# A minibinder at the sheet edge of a CinA domain

The surface covered by this binder was the edge of a β-sheet in a CinA C-terminal domain-containing protein, together with the helices and loops on either side.

Target sequence: MPRETIEARIGRRLVAGHQRLAVAESCTGGMLGARLTAVAGSSAYFCGGVIAYANDVKRDLLGVSAALLARAGAVSEPVARAMVRGACRRLGSDWAVSITGVAGPGGGSPGKPVGTVWIAIGGTRGGIARRFRFRGSRSGIRRSAVDAALRMLNRQLN

Starting binder sequence: SEEEERRRHRLVSIEPDPAARNVFYTFENAYGQVTILMPLLPSREANEREARRVLAMLNEIAAE

This is the structural model for those sequences.
Amino acid sequence: MPRETIEARIGRRLVAGHQRLAVAESCTGGMLGARLTAVAGSSAYFCGGVIAYANDVKRDLLGVSAALLARAGAVSEPVARAMVRGACRRLGSDWAVSITGVAGPGGGSPGKPVGTVWIAIGGTRGGIARRFRFRGSRSGIRRSAVDAALRMLNRQLN
Amino acid sequence: SEEEERRRHRLVSIEPDPAARNVFYTFENAYGQVTILMPLLPSREANEREARRVLAMLNEIAAE
Repeated sequence: MPRETIEARIGRRLVAGHQRLAVAESCTGGMLGARLTAVAGSSAYFCGGVIAYANDVKRDLLGVSAALLARAGAVSEPVARAMVRGACRRLGSDWAVSITGVAGPGGGSPGKPVGTVWIAIGGTRGGIARRFRFRGSRSGIRRSAVDAALRMLNRQLN
Repeated sequence: SEEEERRRHRLVSIEPDPAARNVFYTFENAYGQVTILMPLLPSREANEREARRVLAMLNEIAAE
């Protein structure tokens, strides 16, 4: 018998708690959302995901302030946390996960080299944010970010 | 107003991915595109109806 995936476990816990989830993805481009929707019945708890590559989308849809984006940059703890709050508000979820980072091959800087990813999780009960530095290709960094987000979410739901 | 019209979105595409059980809705205004990923619904008509619900939500935000 196949073992329960982490995505399926997350779904079961959300259903049991009568809680709903949204995501806001930058560099992962919908990969996190796709992992979640692959679970049959995910519409019971998954509100949807915003693909927020552009700062305009972060600002205008998710409500991340222009001043914050200018000061901290898009790949930063305060922006990741603001993306969580925006996703919860706009999609009507109890929880949200955000991913913002530099997947490469370009776009890195000395303070935020390629592979720098912030992941935040939160809702009405507060939240966490963590910084990662993943190694590898663009596709590898994106997969690693999605895996880390699912592990972080699973921990928060326990 | 003219700024409100610039921010108003229109639906550009509905792109199902049945293998991942999701659908991508793409919307556009004067400033660019936004993509929303949703769970795939059983029929084309249901997904079109959901896309229009999301469009209405985006345009409520744009009017703020």

The binder's third strand paired with the target's edge strand, through backbone hydrogen bonds from binder T35 to target I51 and binder L37 to target G49. On one flank, binder residues 20 to 22 met the target helix carrying T37 and A38. On the other, the binder's second helix lay against target L61 and R90. Nothing was measured in the lab, so every structure and outcome here is a computed prediction.

## Round 1

With L to I at position 37 and M to H at position 38, the modelled variant was seemingly a much weaker binder. In the third strand, L37 had rested against target G30, G33 and F46, and M38 against target C47 and G48. No reliable complex emerged, so either the altered branching or the polar ring could have been responsible.

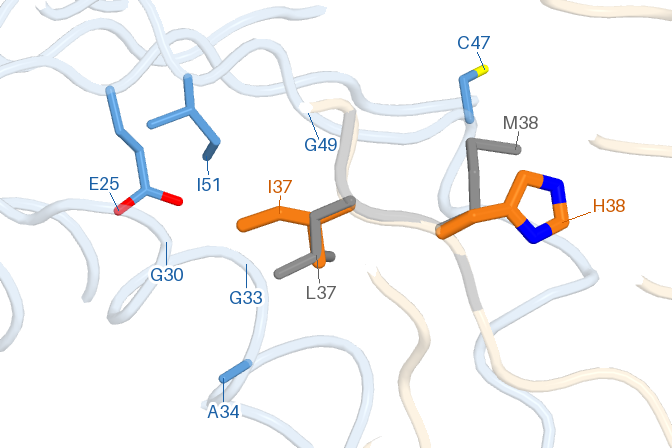
Substitutions at binder positions 37 and 38, overlaid on the earlier pose near target G30, G33 and C47, with old side chains gray, new ones orange and target residues blue. These views use one predicted model apiece and draw its polar contacts as dashes; the description keeps to bonds found in a majority of the models.

## Round 2

T to S at position 35 was very harmful to predicted binding. Serine kept both the backbone bond and the contact with target I51. Elsewhere, binder F24 gained contact with I51 and binder A20 lost its backbone bond to target A38. The missing methyl may have loosened the fit, but the local contacts did not explain so large a drop.

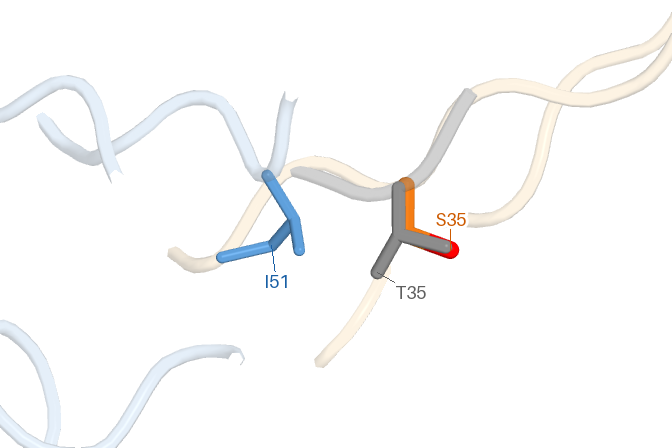
T to S at binder position 35, beside target I51.

## Round 3

With F to R at position 24 and L to G at position 41, predicted affinity rose above that of the working design. In the second strand, F24 had only grazed target G29, whereas arginine hydrogen-bonded to its backbone. Loop position 41 made no lasting contact before or after, and binder P39 lost touch with target T37. The new bond was a plausible cause, though untested alone. Both substitutions were carried forward.

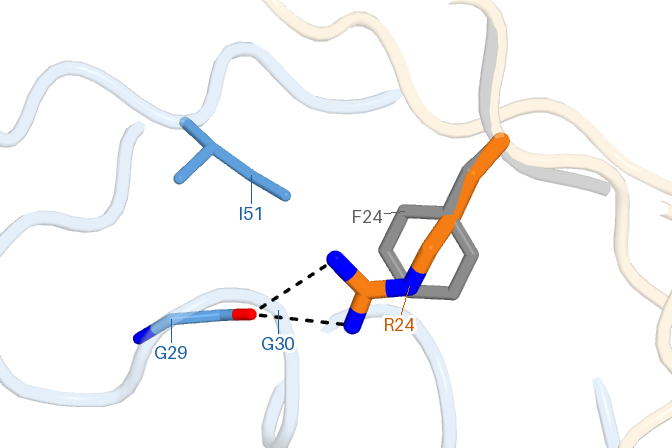
F to R at binder position 24, near target G29, G30 and I51.

## Round 4

R to K at position 24 and I to H at position 36 seemed to hurt modelled binding badly, leaving no dependable pose. Lysine might not have reproduced arginine's bond to target G29, and histidine put a polar ring where I36 had met the hydrophobic target V50.

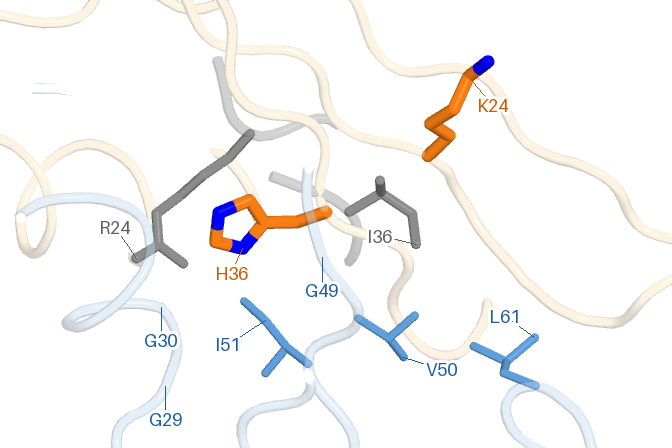
Substitutions at binder positions 24 and 36, near target G29 and V50.

## Round 5

Y to R at position 31 made the design bind better in the prediction. This loop tyrosine had merely brushed target D56, while arginine formed a salt bridge with target D60. That attraction apparently outweighed the like charge of target R59 nearby, and R31 joined the working design.

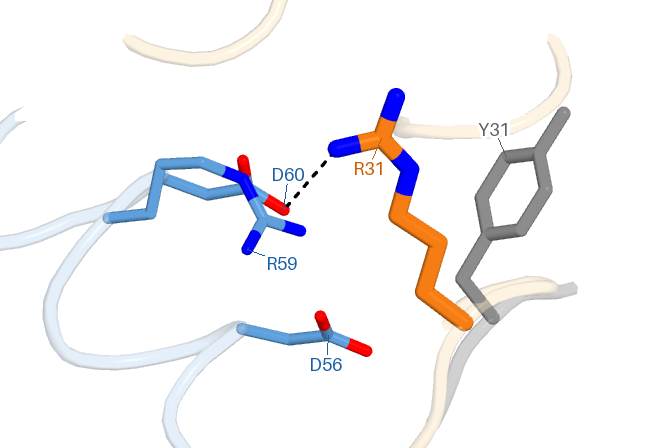
Y to R at binder position 31, near target D56, R59 and D60.

## Round 6

The variant with R to D at position 21 and L to K at position 37 was modelled as a far weaker binder, with no credible placement. R21, in the second strand, had bonded to the backbone of target A38 and lain along A38 and A40. Aspartate was short and could not donate that bond, while lysine brought charge to the nonpolar site at target G33 and F46. Either could have mattered.

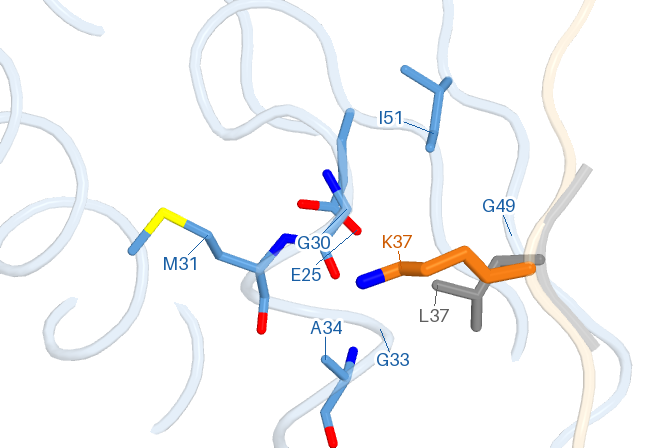
L to K at binder position 37, overlaid on the earlier pose near target G30, G33 and A34.

## Round 7

R to G at position 21 with T to P at position 35 was severely harmful to computed binding, and the pose became uncertain. Glycine removed the side chain covering target A38 and A40. Proline lacked the amide hydrogen used in strand pairing, so it probably disrupted the junction at target I51.

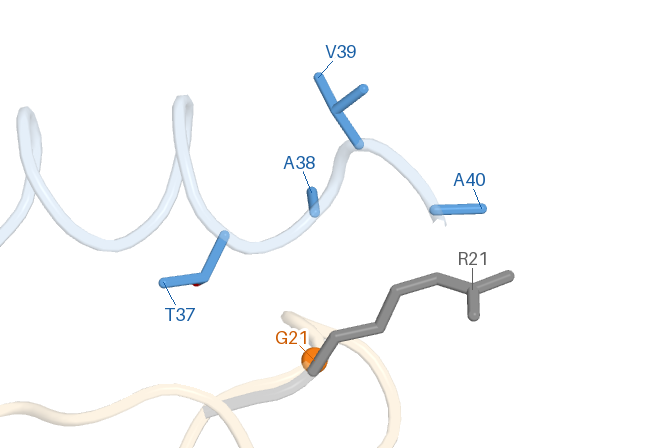
R to G at binder position 21, overlaid on the earlier pose near target A38 and A40.

## Round 8

With R to G at position 21 and M to F at position 38, predicted affinity sank far below that of the working design, and no trustworthy complex formed. Besides the loss of arginine's contacts, a rigid ring may have fitted poorly where flexible methionine had lain over target G48. The effects could not be separated.

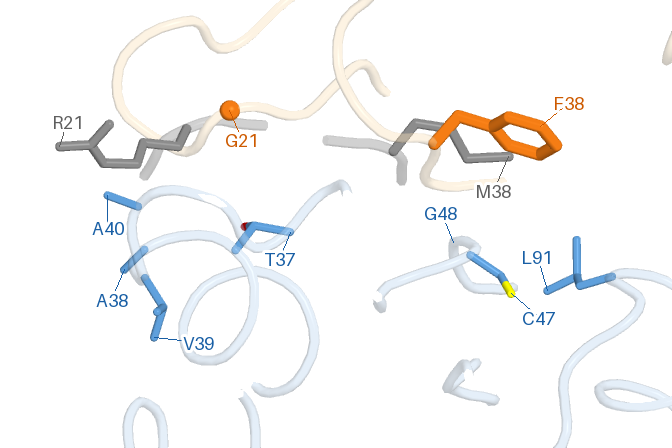
Substitutions at binder positions 21 and 38, near target A38, A40 and G48.

## Round 9

M to K at position 57 seemed to hurt predicted binding greatly. From the second helix, methionine had leaned on target L91, whereas lysine only skimmed target R90. The likely cost was a hydrophobic contact traded for a positive charge beside another.

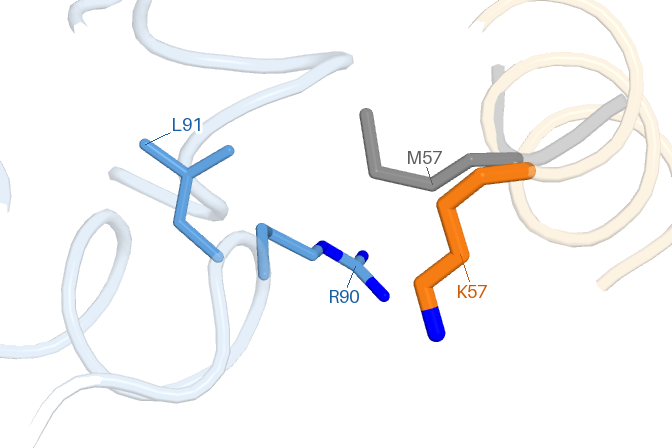
M to K at binder position 57, near target R90 and L91.

## Round 10

P to E at position 39 made the design bind far worse in the model, which gave no reliable pose. Proline, in the third strand, had nestled against target S43 and F46. Glutamate presumably offered neither its compact nonpolar surface nor its backbone restraint.

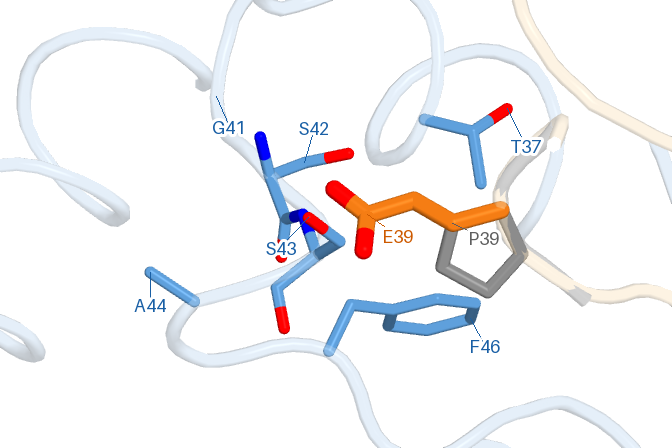
P to E at binder position 39, overlaid on the earlier pose near target S43 and F46.

## Round 11

With R to M at position 7, the modelled variant was seemingly no different as a binder. Neither residue at this first-helix position held a contact with the target, although binder R31 picked up one with target D56. The substitution was not kept.

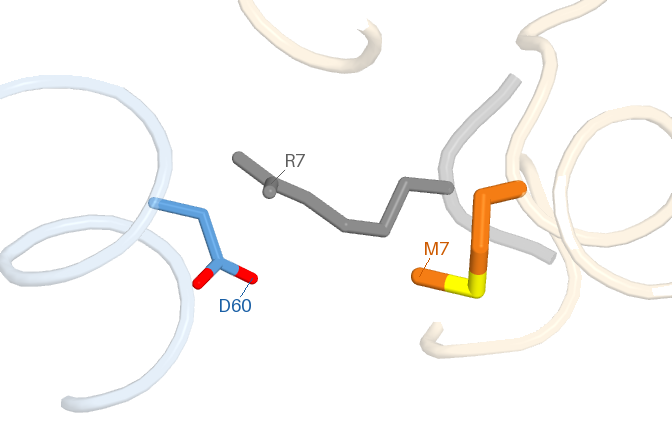
R to M at binder position 7, shown with target D60.

## Round 12

A to S at position 20 with R to N at position 24 was inconsequential for predicted binding. The loop serine kept alanine's backbone bonds to target T37 and A38 and added contact with target A34, while binder L37 regained target G30. Asparagine lost the bond to target G29, so that bond was either dispensable or offset by these gains. Neither substitution was kept.

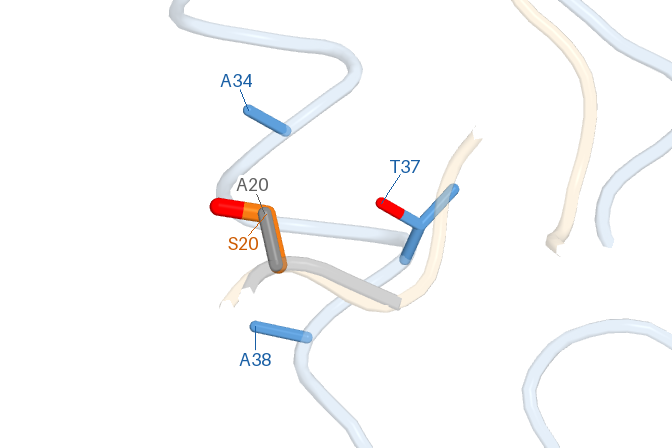
A to S at binder position 20, near target A34, T37 and A38.

## Round 13

With R to E at position 24 and P to G at position 39, computed affinity fell far below that of the working design, and the binder could not be placed with confidence. Glutamate could not donate a bond to target G29, and glycine left no side chain against target S43 and F46. Rounds 10 and 12 cast more suspicion on losing proline, though the charge reversal may have contributed.

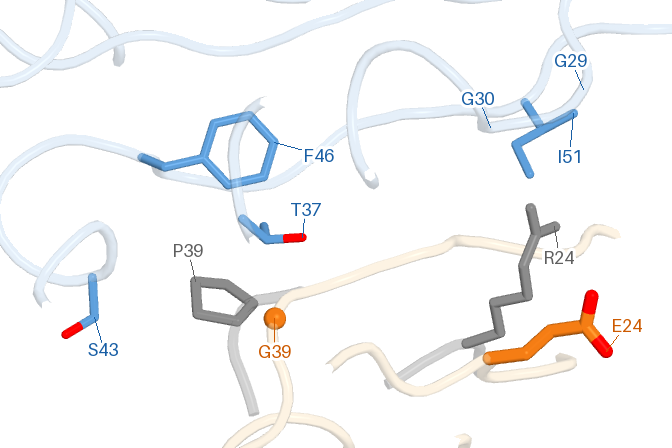
Substitutions at binder positions 24 and 39, near target G29, S43 and F46.

## Round 14

I to E at position 36 seemed to hurt modelled binding severely, with no convincing complex. Isoleucine had covered target V50, and burying a carboxylate there would probably have been costly. Histidine in round 4 was consistent with the same dislike of polar groups.

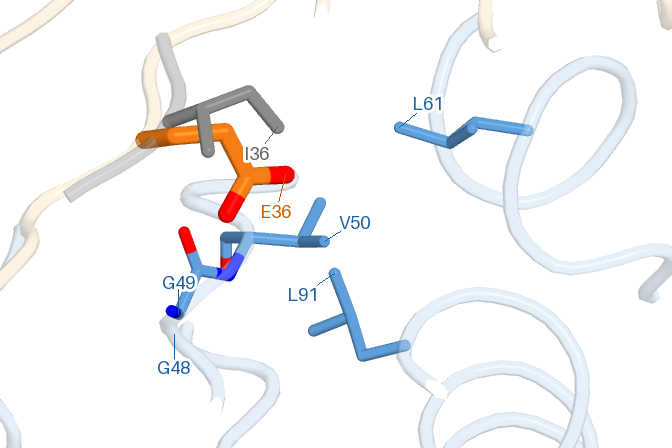
I to E at binder position 36, overlaid on the earlier pose near target V50, L61 and L91.

## Round 15

T to Q at position 35 left the design binding no differently in the prediction. Glutamine preserved the backbone bond and the contact with target I51, although binder L37 lost target F46. Set beside serine, this suggested that enough bulk mattered more than β-branching. Threonine stayed.

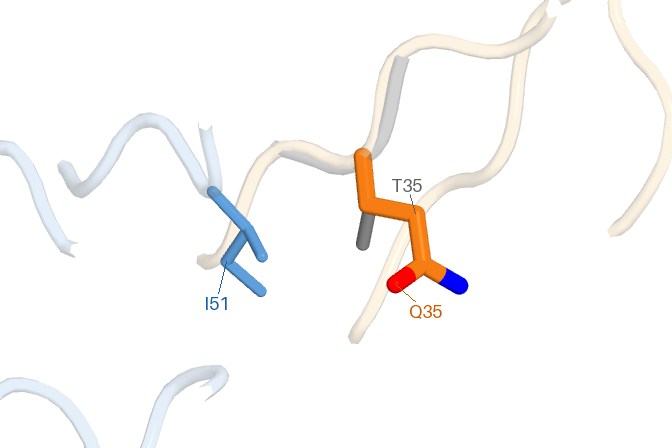
T to Q at binder position 35, beside target I51.

## Round 16

The variant with L to Y at position 58 was modelled as a much weaker binder. Leucine, in the second helix, had touched target L61. Tyrosine kept that contact and reached target R90, but binder E64 lost its salt bridge to R90. The larger ring may have disturbed that pairing.

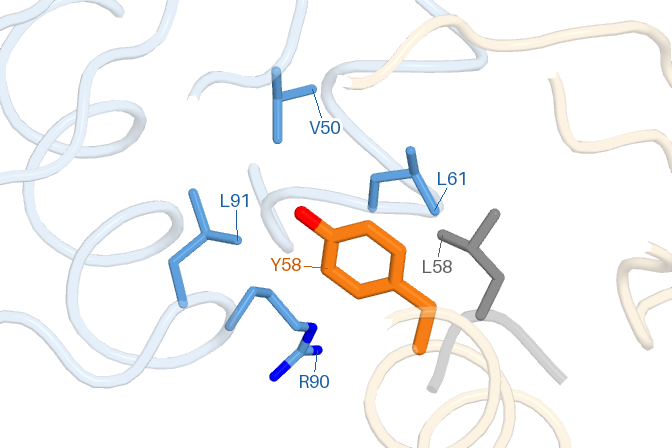
L to Y at binder position 58, near target L61, R90 and L91.

## Round 17

R to H at position 31 with L to F at position 58 was very harmful to predicted binding. Histidine touched target D56 but gave up the D60 salt bridge. Phenylalanine kept target L61 and added contact and a backbone hydrogen bond with target R90, yet binder E64 again lost its bridge. Binder V34 gained target L61, and binder R21 lost its packing against target A38. Both substitutions may have contributed.

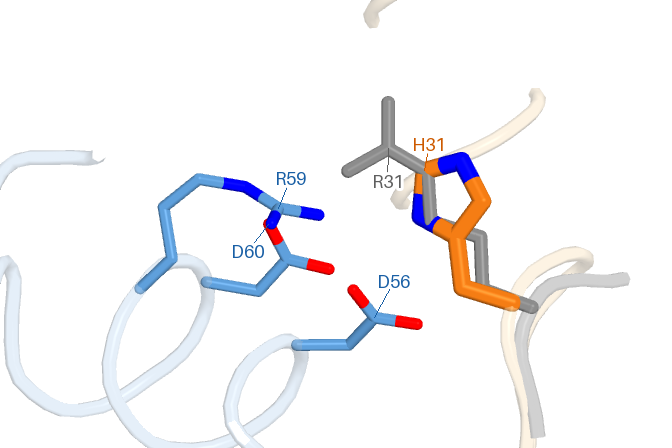
R to H at binder position 31, near target D56, R59 and D60.

## The resulting design

The best design was that of round 5, carrying F to R at position 24, Y to R at position 31 and L to G at position 41. It had a confidently modelled interface and was predicted to bind far better than the start.

Final binder sequence: SEEEERRRHRLVSIEPDPAARNVRYTFENARGQVTILMPLGPSREANEREARRVLAMLNEIAAE

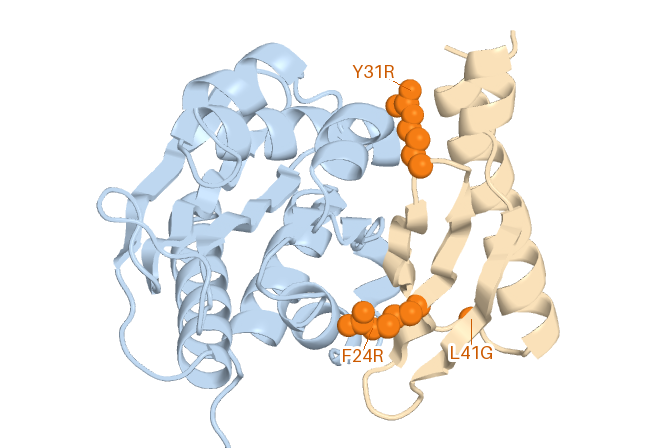
The whole final complex, with the target pale blue, the binder pale orange and side chains that differ from the start as orange spheres.

## What the target wanted

The predictions favored a strand paired with target G49 and I51 and lined with largely nonpolar side chains. Binder I36 covered target V50, binder P39 met target S43 and F46, and binder position 35 took threonine or glutamine. Binder L37, M38 and R21 looked worth keeping, though each was changed only alongside another residue. In the binder's second helix, the models preferred methionine at 57 against target L91 and leucine at 58 against target L61, with E64 free to pair with target R90.

At the rim, they favored arginine at binder position 31, facing target D60. Arginine at binder position 24, reaching the backbone of target G29, had weaker support. The choices to avoid were charge at binder positions 36, 39 and 57, serine and probably proline at 35, and aromatic bulk at 58.